Client: My target is a LysR family transcriptional regulator from Pseudomonadota, possibly a single domain: MPASRIPSLNWLRVFEAAAQTESFARAAERLNMSAAAVSQQIKALESHLGRELFTREAKRVVLTEVGRSFLPAVQQSLYSVETTAAALFGTR

My starting nanobody, numbered sequentially along the chain, is: QVQLQESGGGLVQAGGSLRLSCAASRSVITFLFNNWYRQPPGMQRELVATIDIGGNTNYADSVKGRFTISRDRARNTVYLQMNSLKPEDTGVYYCNAIRRDFITSEDYEYWGQGTQVTVSS

The two are predicted to dock like this:
Amino acid sequence: MPASRIPSLNWLRVFEAAAQTESFARAAERLNMSAAAVSQQIKALESHLGRELFTREAKRVVLTEVGRSFLPAVQQSLYSVETTAAALFGTR
Amino acid sequence: QVQLQESGGGLVQAGGSLRLSCAASRSVITFLFNNWYRQPPGMQRELVATIDIGGNTNYADSVKGRFTISRDRARNTVYLQMNSLKPEDTGVYYCNAIRRDFITSEDYEYWGQGTQVTVSS
Repeated sequence: MPASRIPSLNWLRVFEAAAQTESFARAAERLNMSAAAVSQQIKALESHLGRELFTREAKRVVLTEVGRSFLPAVQQSLYSVETTAAALFGTR
Repeated sequence: QVQLQESGGGLVQAGGSLRLSCAASRSVITFLFNNWYRQPPGMQRELVATIDIGGNTNYADSVKGRFTISRDRARNTVYLQMNSLKPEDTGVYYCNAIRRDFITSEDYEYWGQGTQVTVSS
């Protein structure tokens, strides 16, 4: 069986920001990215996973059921890497 | 801003059970940690139970085997099931949560107002 390919960390970071802000525009602002770049990275992540993580309803960004289930795993992974790096290297 | 609200406290006889609930005001917030603390009369607040973002739990030795922390993400609610209660479990129980802003790496801590649990002999 082929091994699963892990998604780009940048895609996961953008996903997390979009989920927390509930807006691609607000996520873009906070990440210092264009809204087009945020949208492209979310689409790339969804394509890689084969499932949609957001829906667009009346100009709202809403997590799908799968997106809601995935978000904690993403946050746990980001937290683990960030805190371990800080503990080992004394930096961000 | 996130607000936490405890409920389920009260008076119960030793050997009894209570289930505490801690409801969060925003449905899209995922917490790194959800905690239950208690403050017995005349004592400092102490950690009772914790559940992390991955679902791993830890308990104070004094409550292991009797208390269970759990989480319902759909309802934004964390529970503390307290069985085989003892008079020593009397105190004000507080829920606590830690949220991380992963863009700034800043942590935010939230506390509920507390709910009284009284265990009589």

Where do they meet?

Consultant: On a helical surface including the target's Glu16, Gln20, Arg30 and the stretch from Leu71 to Glu82. Every structure and binding effect here is a computed prediction rather than a measurement.

Client: The binder's Gly54, in CDR2, grazes target Gln76. What happens to binding with G54A?

Consultant: Predicted binding stays about level. The added methyl rests against Gln76, apparently gaining little. The starting design remains the incumbent.

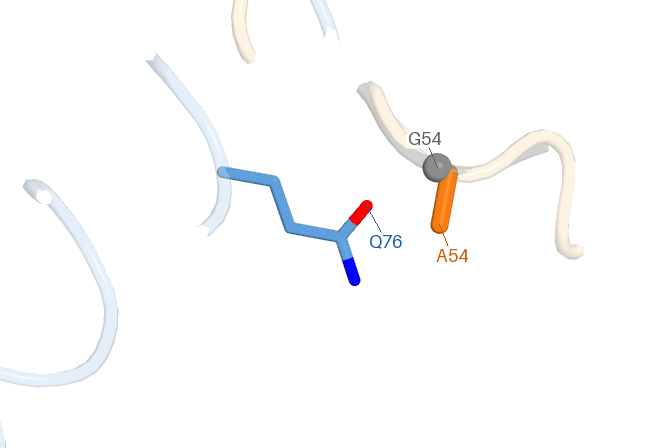
G54A beside target Gln76, with the old side chain gray, the new one orange and target residues blue. Here and below, any dashes link polar atoms that lie close in one sampled model; some don't hold up in repeat predictions, and the text doesn't count them.

Client: The binder's Thr104, in CDR3, skims target Arg30. Would G54A/T104S destabilise the complex?

Consultant: No, predicted stability hardly changes. Ala54 again meets Gln76 and Ser104 still only skims Arg30, suggesting the threonine methyl contributes little. Neither mutation is kept.

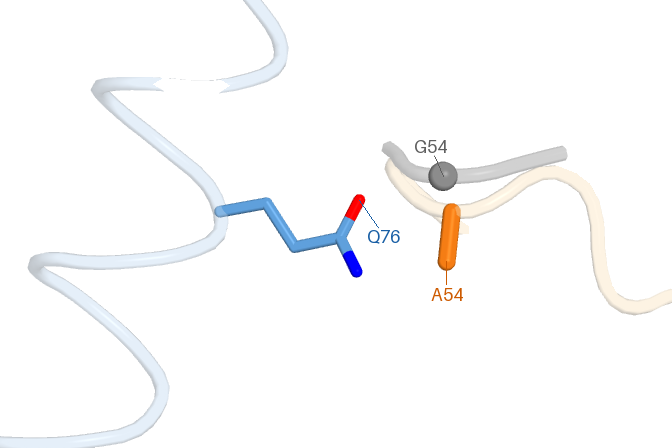
G54A with target Gln76.

Client: The binder's Leu32, in CDR1, lies against target Tyr79. Which way, if any, does L32M move binding?

Consultant: Upward, in the prediction, making this the incumbent. Met32 keeps the Tyr79 contact, while binder Ile103 loses target Ala17. Flexible methionine may fit the aromatic ring better, though the contacts alone don't explain the gain.

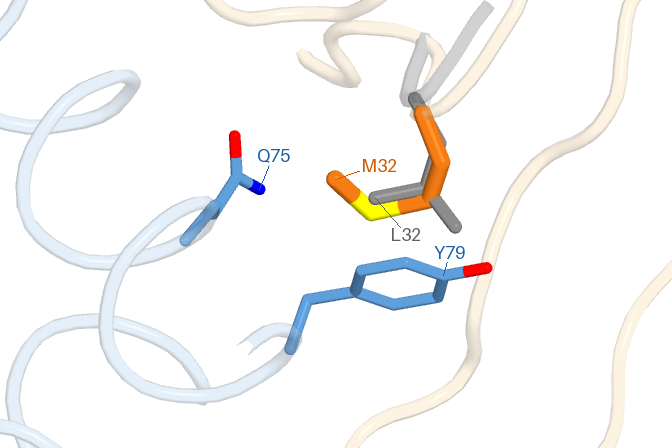
L32M with target Gln75 and Tyr79.

Client: What about I29H/D101N? The binder's Ile29, in CDR1, brushes target Gln20, and Asp101, in CDR3, forms a salt bridge with target Arg30.

Consultant: Predicted binding deteriorates sharply, so the incumbent stays. No reliable arrangement of the complex emerges. Asparagine removes the charge that pairs with Arg30, and histidine adds a polar ring; either could be responsible.

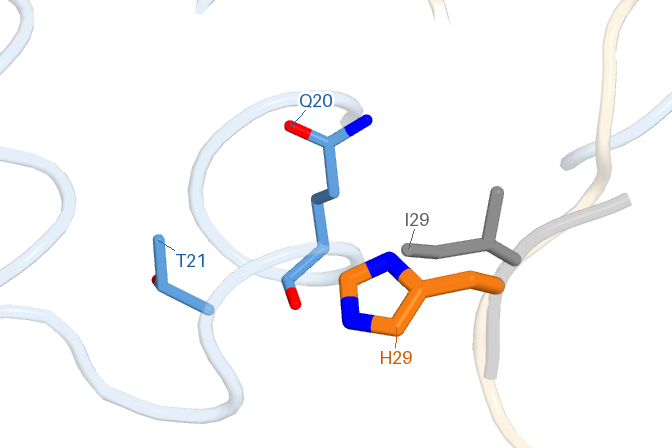
I29H near target Gln20 and Thr21.

Client: Would I53S/D101Y destabilise the complex? Besides removing that salt bridge, it replaces the binder's Ile53, which nestles against target Pro72, Gln75 and Gln76.

Consultant: Yes, severely, by prediction, and it is dropped. The binder's placement becomes uncertain. Serine probably covers too little of Ile53's patch, and tyrosine is bulky and uncharged, but their effects can't be separated.

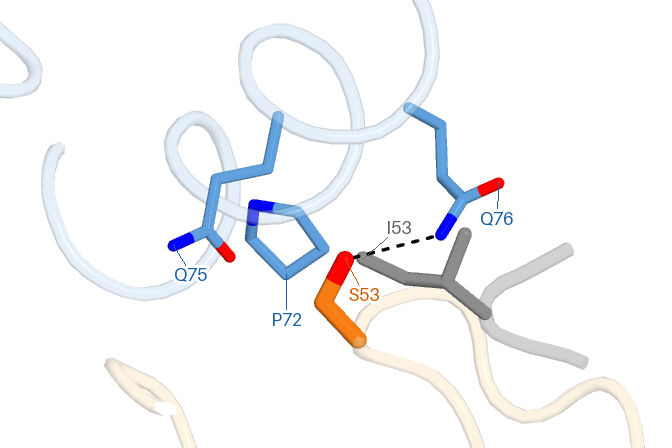
I53S with target Pro72, Gln75 and Gln76.

Client: In CDR3, Phe102 sits among target Glu16, Gln75, Leu78 and Tyr79, and Ser105 hydrogen-bonds to target Glu82. Which way does F102Y/S105G move binding?

Consultant: Steeply downward in the model, so neither is kept. There is no trustworthy structure to inspect. Glycine cannot offer serine's hydroxyl, and tyrosine brings one into a possibly snug pocket.

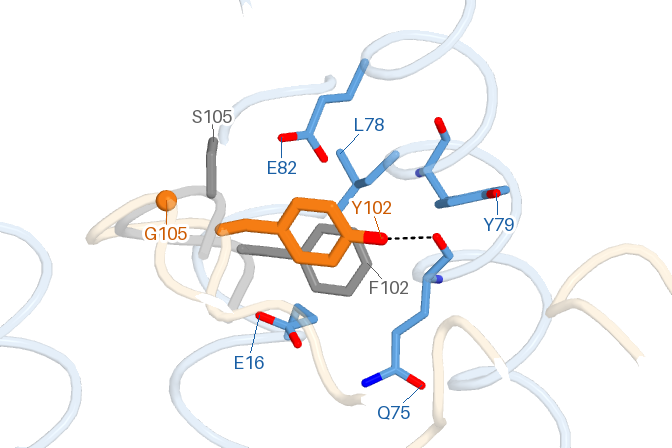
F102Y/S105G with target Glu16, Gln75, Leu78, Tyr79 and Glu82.

Client: Also in CDR3, Arg100 leans on target Tyr79 and salt-bridges to Glu82, while Ile103 touches target Arg30 and Leu31. What happens with R100H/I103V?

Consultant: Predicted binding improves, and both join the incumbent. His100 lies against Tyr79 and Glu82, hydrogen-bonding to the latter. Val103 retains only Arg30, and binder Arg26 loses a salt bridge to target Glu22. A compact polar ring may suit this spot better than a long charged chain, although the valine could equally account for the gain.

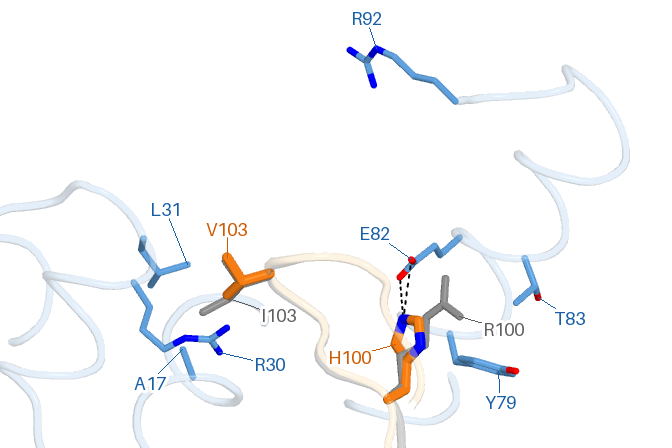
R100H/I103V with target residues including Arg30, Leu31, Tyr79 and Glu82.

Client: Would F102Y alone destabilise the complex, with binder Phe102 starting in that pocket beside target Leu78?

Consultant: Yes, the predicted loss is large, and phenylalanine stays. Tyr102 keeps the same neighbours and adds a hydrogen bond to the target's Gln75 backbone, but binder Phe33 loses Tyr79. Accommodating the hydroxyl may disturb the surrounding fit, so an extra hydrogen bond need not help.

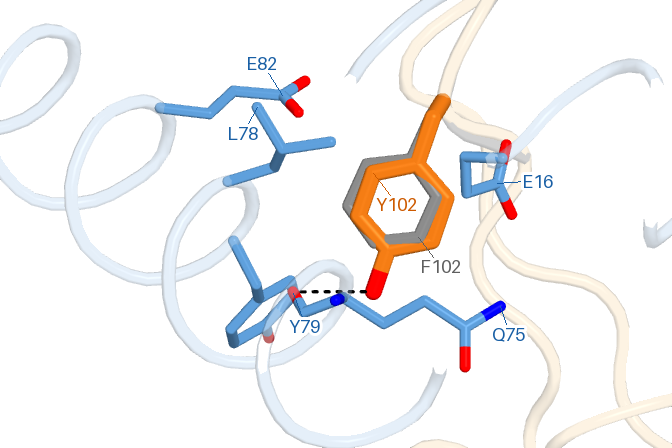
F102Y with target Glu16, Gln75, Leu78, Tyr79 and Glu82.

Client: The binder's Thr30, in CDR1, hydrogen-bonds to target Gln75, and Asp107, in CDR3, scarcely reaches target Tyr79. Which way does T30N/D107E move binding?

Consultant: Upward, as modelled, giving a new incumbent. Asn30 keeps the hydrogen bond and also rests against Gln75, while Glu107 hydrogen-bonds to Tyr79. Slightly longer polar side chains plausibly reach these partners better, though neither can be credited individually.

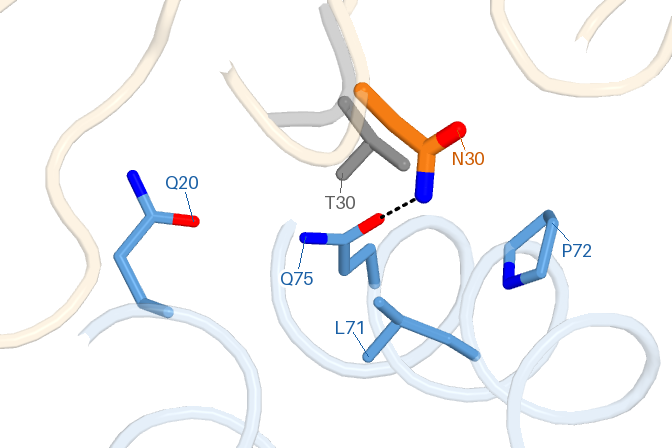
T30N with target Gln20, Leu71, Pro72 and Gln75.

Client: What happens with D101E/F102A, which alters both the binder's salt bridge to target Arg30 and its ring beside target Leu78?

Consultant: Predicted binding falls heavily, and the incumbent stands. The complex has no dependable geometry. Alanine presumably leaves the pocket largely empty, while glutamate preserves the charge but changes its reach; the blame can't be divided.

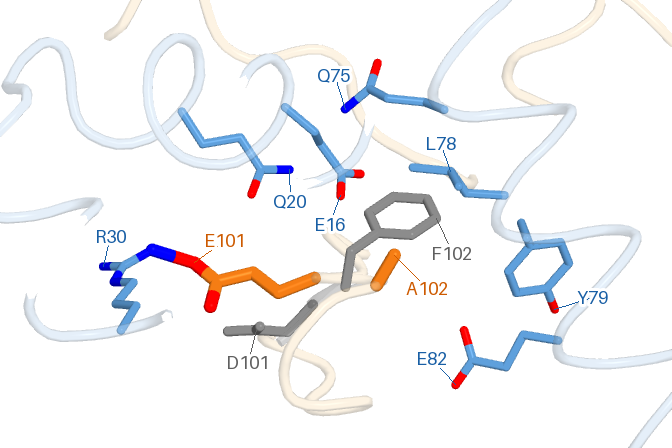
D101E/F102A with target residues including Glu16, Arg30, Leu78 and Tyr79.

Client: Would G54R/H100Y destabilise the complex? The binder's Gly54 grazes target Gln76, and His100 engages target Tyr79 and Glu82.

Consultant: Yes, it is predicted to be less stable, and is set aside. Tyr100 reproduces histidine's contacts. Arg54 spreads over target Pro72, Ala73 and Gln76, hydrogen-bonding to Gln76, while the binder's framework Arg73 loses Pro72. Arg54 may be displacing it, though the larger ring at 100 could also cost something.

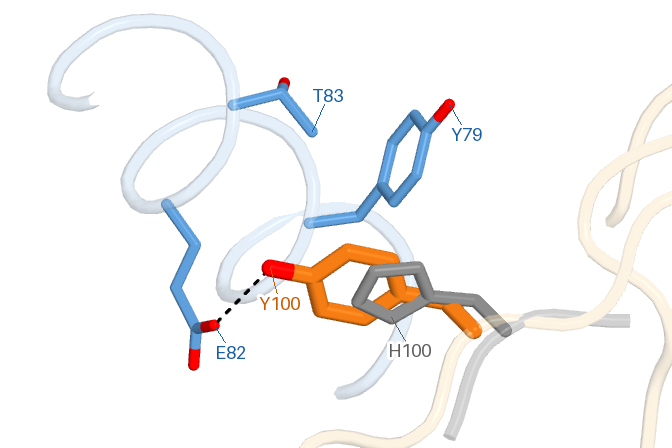
H100Y with target Tyr79, Glu82 and Thr83.

Client: Which way does G54P/F102G move binding, replacing the binder's glycine near target Gln76 and its ring near target Leu78?

Consultant: Far downward, by prediction, so it is discarded. The binder has no convincing position. Removing the ring would vacate the pocket, and proline may strain CDR2; both could contribute.

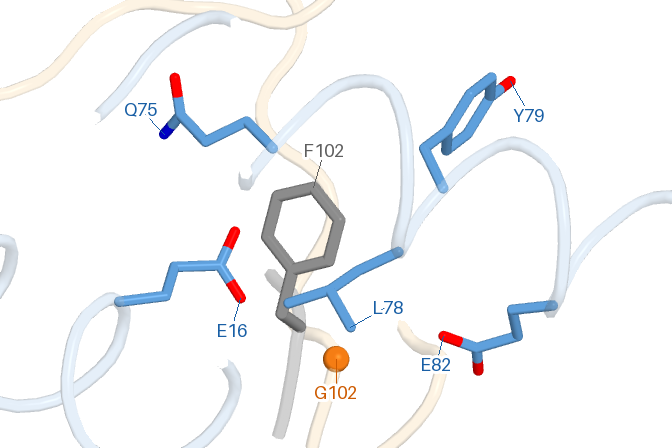
F102G with target Glu16, Gln75, Leu78, Tyr79 and Glu82.

Client: What happens with G54S/S105T? The binder's Gly54 is just in reach of target Gln76, and Ser105 hydrogen-bonds to target Glu82.

Consultant: Predicted binding deteriorates, and the incumbent holds. Ser54 gains a hydrogen bond to Gln76, but Thr105 touches Glu82 without one. Threonine's methyl may turn its hydroxyl away, although Ser54 can't be cleared.

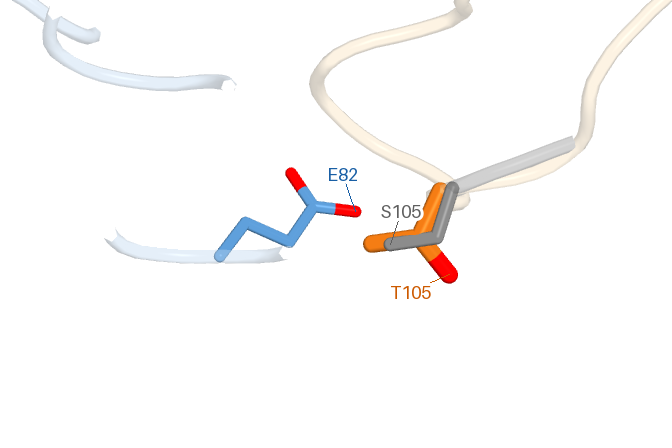
S105T with target Glu82.

Client: Would F102L/S105T destabilise the complex, given binder Phe102's place in the pocket and Ser105's bond to target Glu82?

Consultant: Yes, greatly, in the model, so neither is adopted. Leu102 touches the same target residues as phenylalanine, Thr105 again lacks the hydrogen bond, and binder Glu107 loses its bond to Tyr79. The drop exceeds that with G54S/S105T, hinting that leucine is a poor substitute for a flat ring.

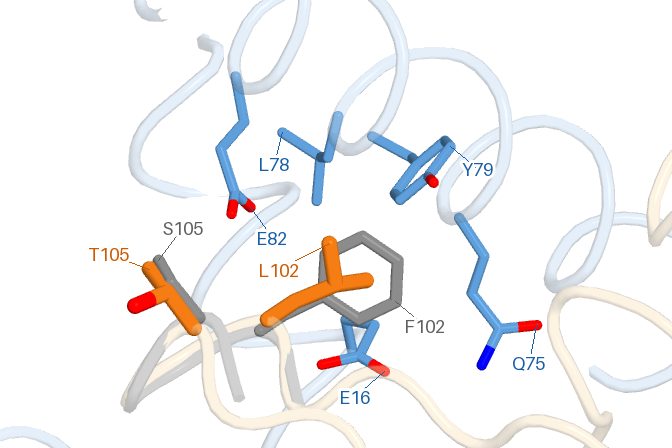
F102L/S105T with target Glu16, Gln75, Leu78, Tyr79 and Glu82.

Client: Which way does G54A move binding in the present incumbent, where binder Gly54 still grazes target Gln76?

Consultant: Neither way; predicted binding stays put, and glycine remains. Here alanine also only grazes Gln76, consistent with a methyl being tolerated but unhelpful.

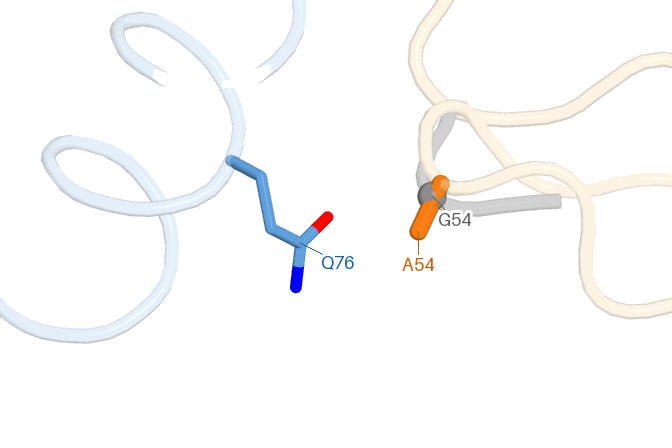
G54A next to target Gln76.

Client: In CDR1, Ile29 now rests against target Gln20 and Leu71, and Phe33 against target Tyr79. What happens with I29V/F33Y?

Consultant: Predicted binding stays about level, and the incumbent is retained. Val29 loses Leu71 and merely brushes Gln20, while Tyr33 has only slight contact with Tyr79. These contacts may be secondary, since thinning them costs little.

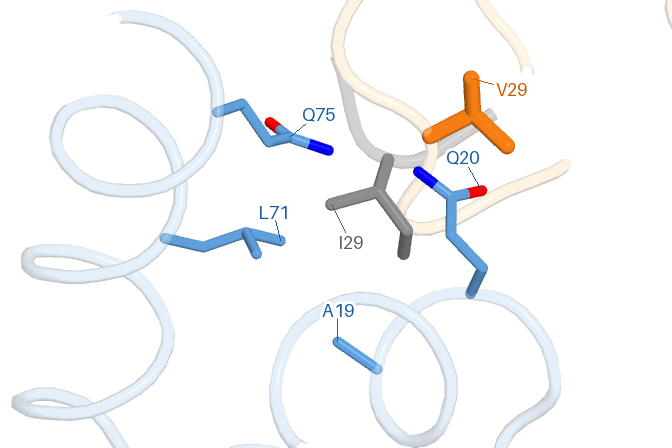
I29V with target Ala19, Gln20, Leu71 and Gln75.

Client: Which design is best overall?

Consultant: The one carrying T30N/L32M/R100H/I103V/D107E. It has a confidently modelled interface and is predicted to bind far better than the start: QVQLQESGGGLVQAGGSLRLSCAASRSVINFMFNNWYRQPPGMQRELVATIDIGGNTNYADSVKGRFTISRDRARNTVYLQMNSLKPEDTGVYYCNAIRHDFVTSEEYEYWGQGTQVTVSS

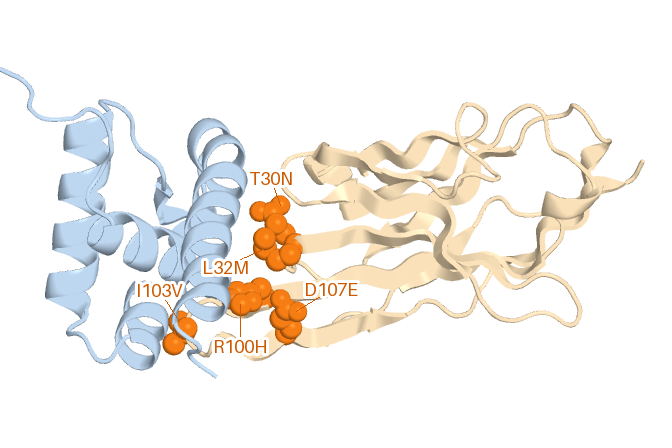
The final complex, with the target pale blue, the binder pale orange and side chains that differ from the start as orange spheres.

Client: So what does this target want from a binder?

Consultant: Above all, the predictions favor phenylalanine at binder position 102, among target Glu16, Gln75, Leu78 and Tyr79. Every variant replacing it fares far worse, though only tyrosine is tested alone.

Around target Tyr79, they favor the binder's Met32 over leucine, alongside Phe33 and a hydrogen bond from Glu107. Target Glu82 takes hydrogen bonds from His100 and Ser105, and target Gln75 from Asn30. The binder's Asp101 and Val103 meet target Arg30, and hydrophobic Ile53 covers the patch by Pro72. Support for most of these comes from paired mutations.

The predictions favor keeping binder position 54 as glycine or alanine. With the same caution about pairs, avoid replacing Asp101 or Ser105, making Ile53 small and polar, or placing histidine at 29. Above all, avoid trading the fit of Phe102 for an extra hydrogen bond.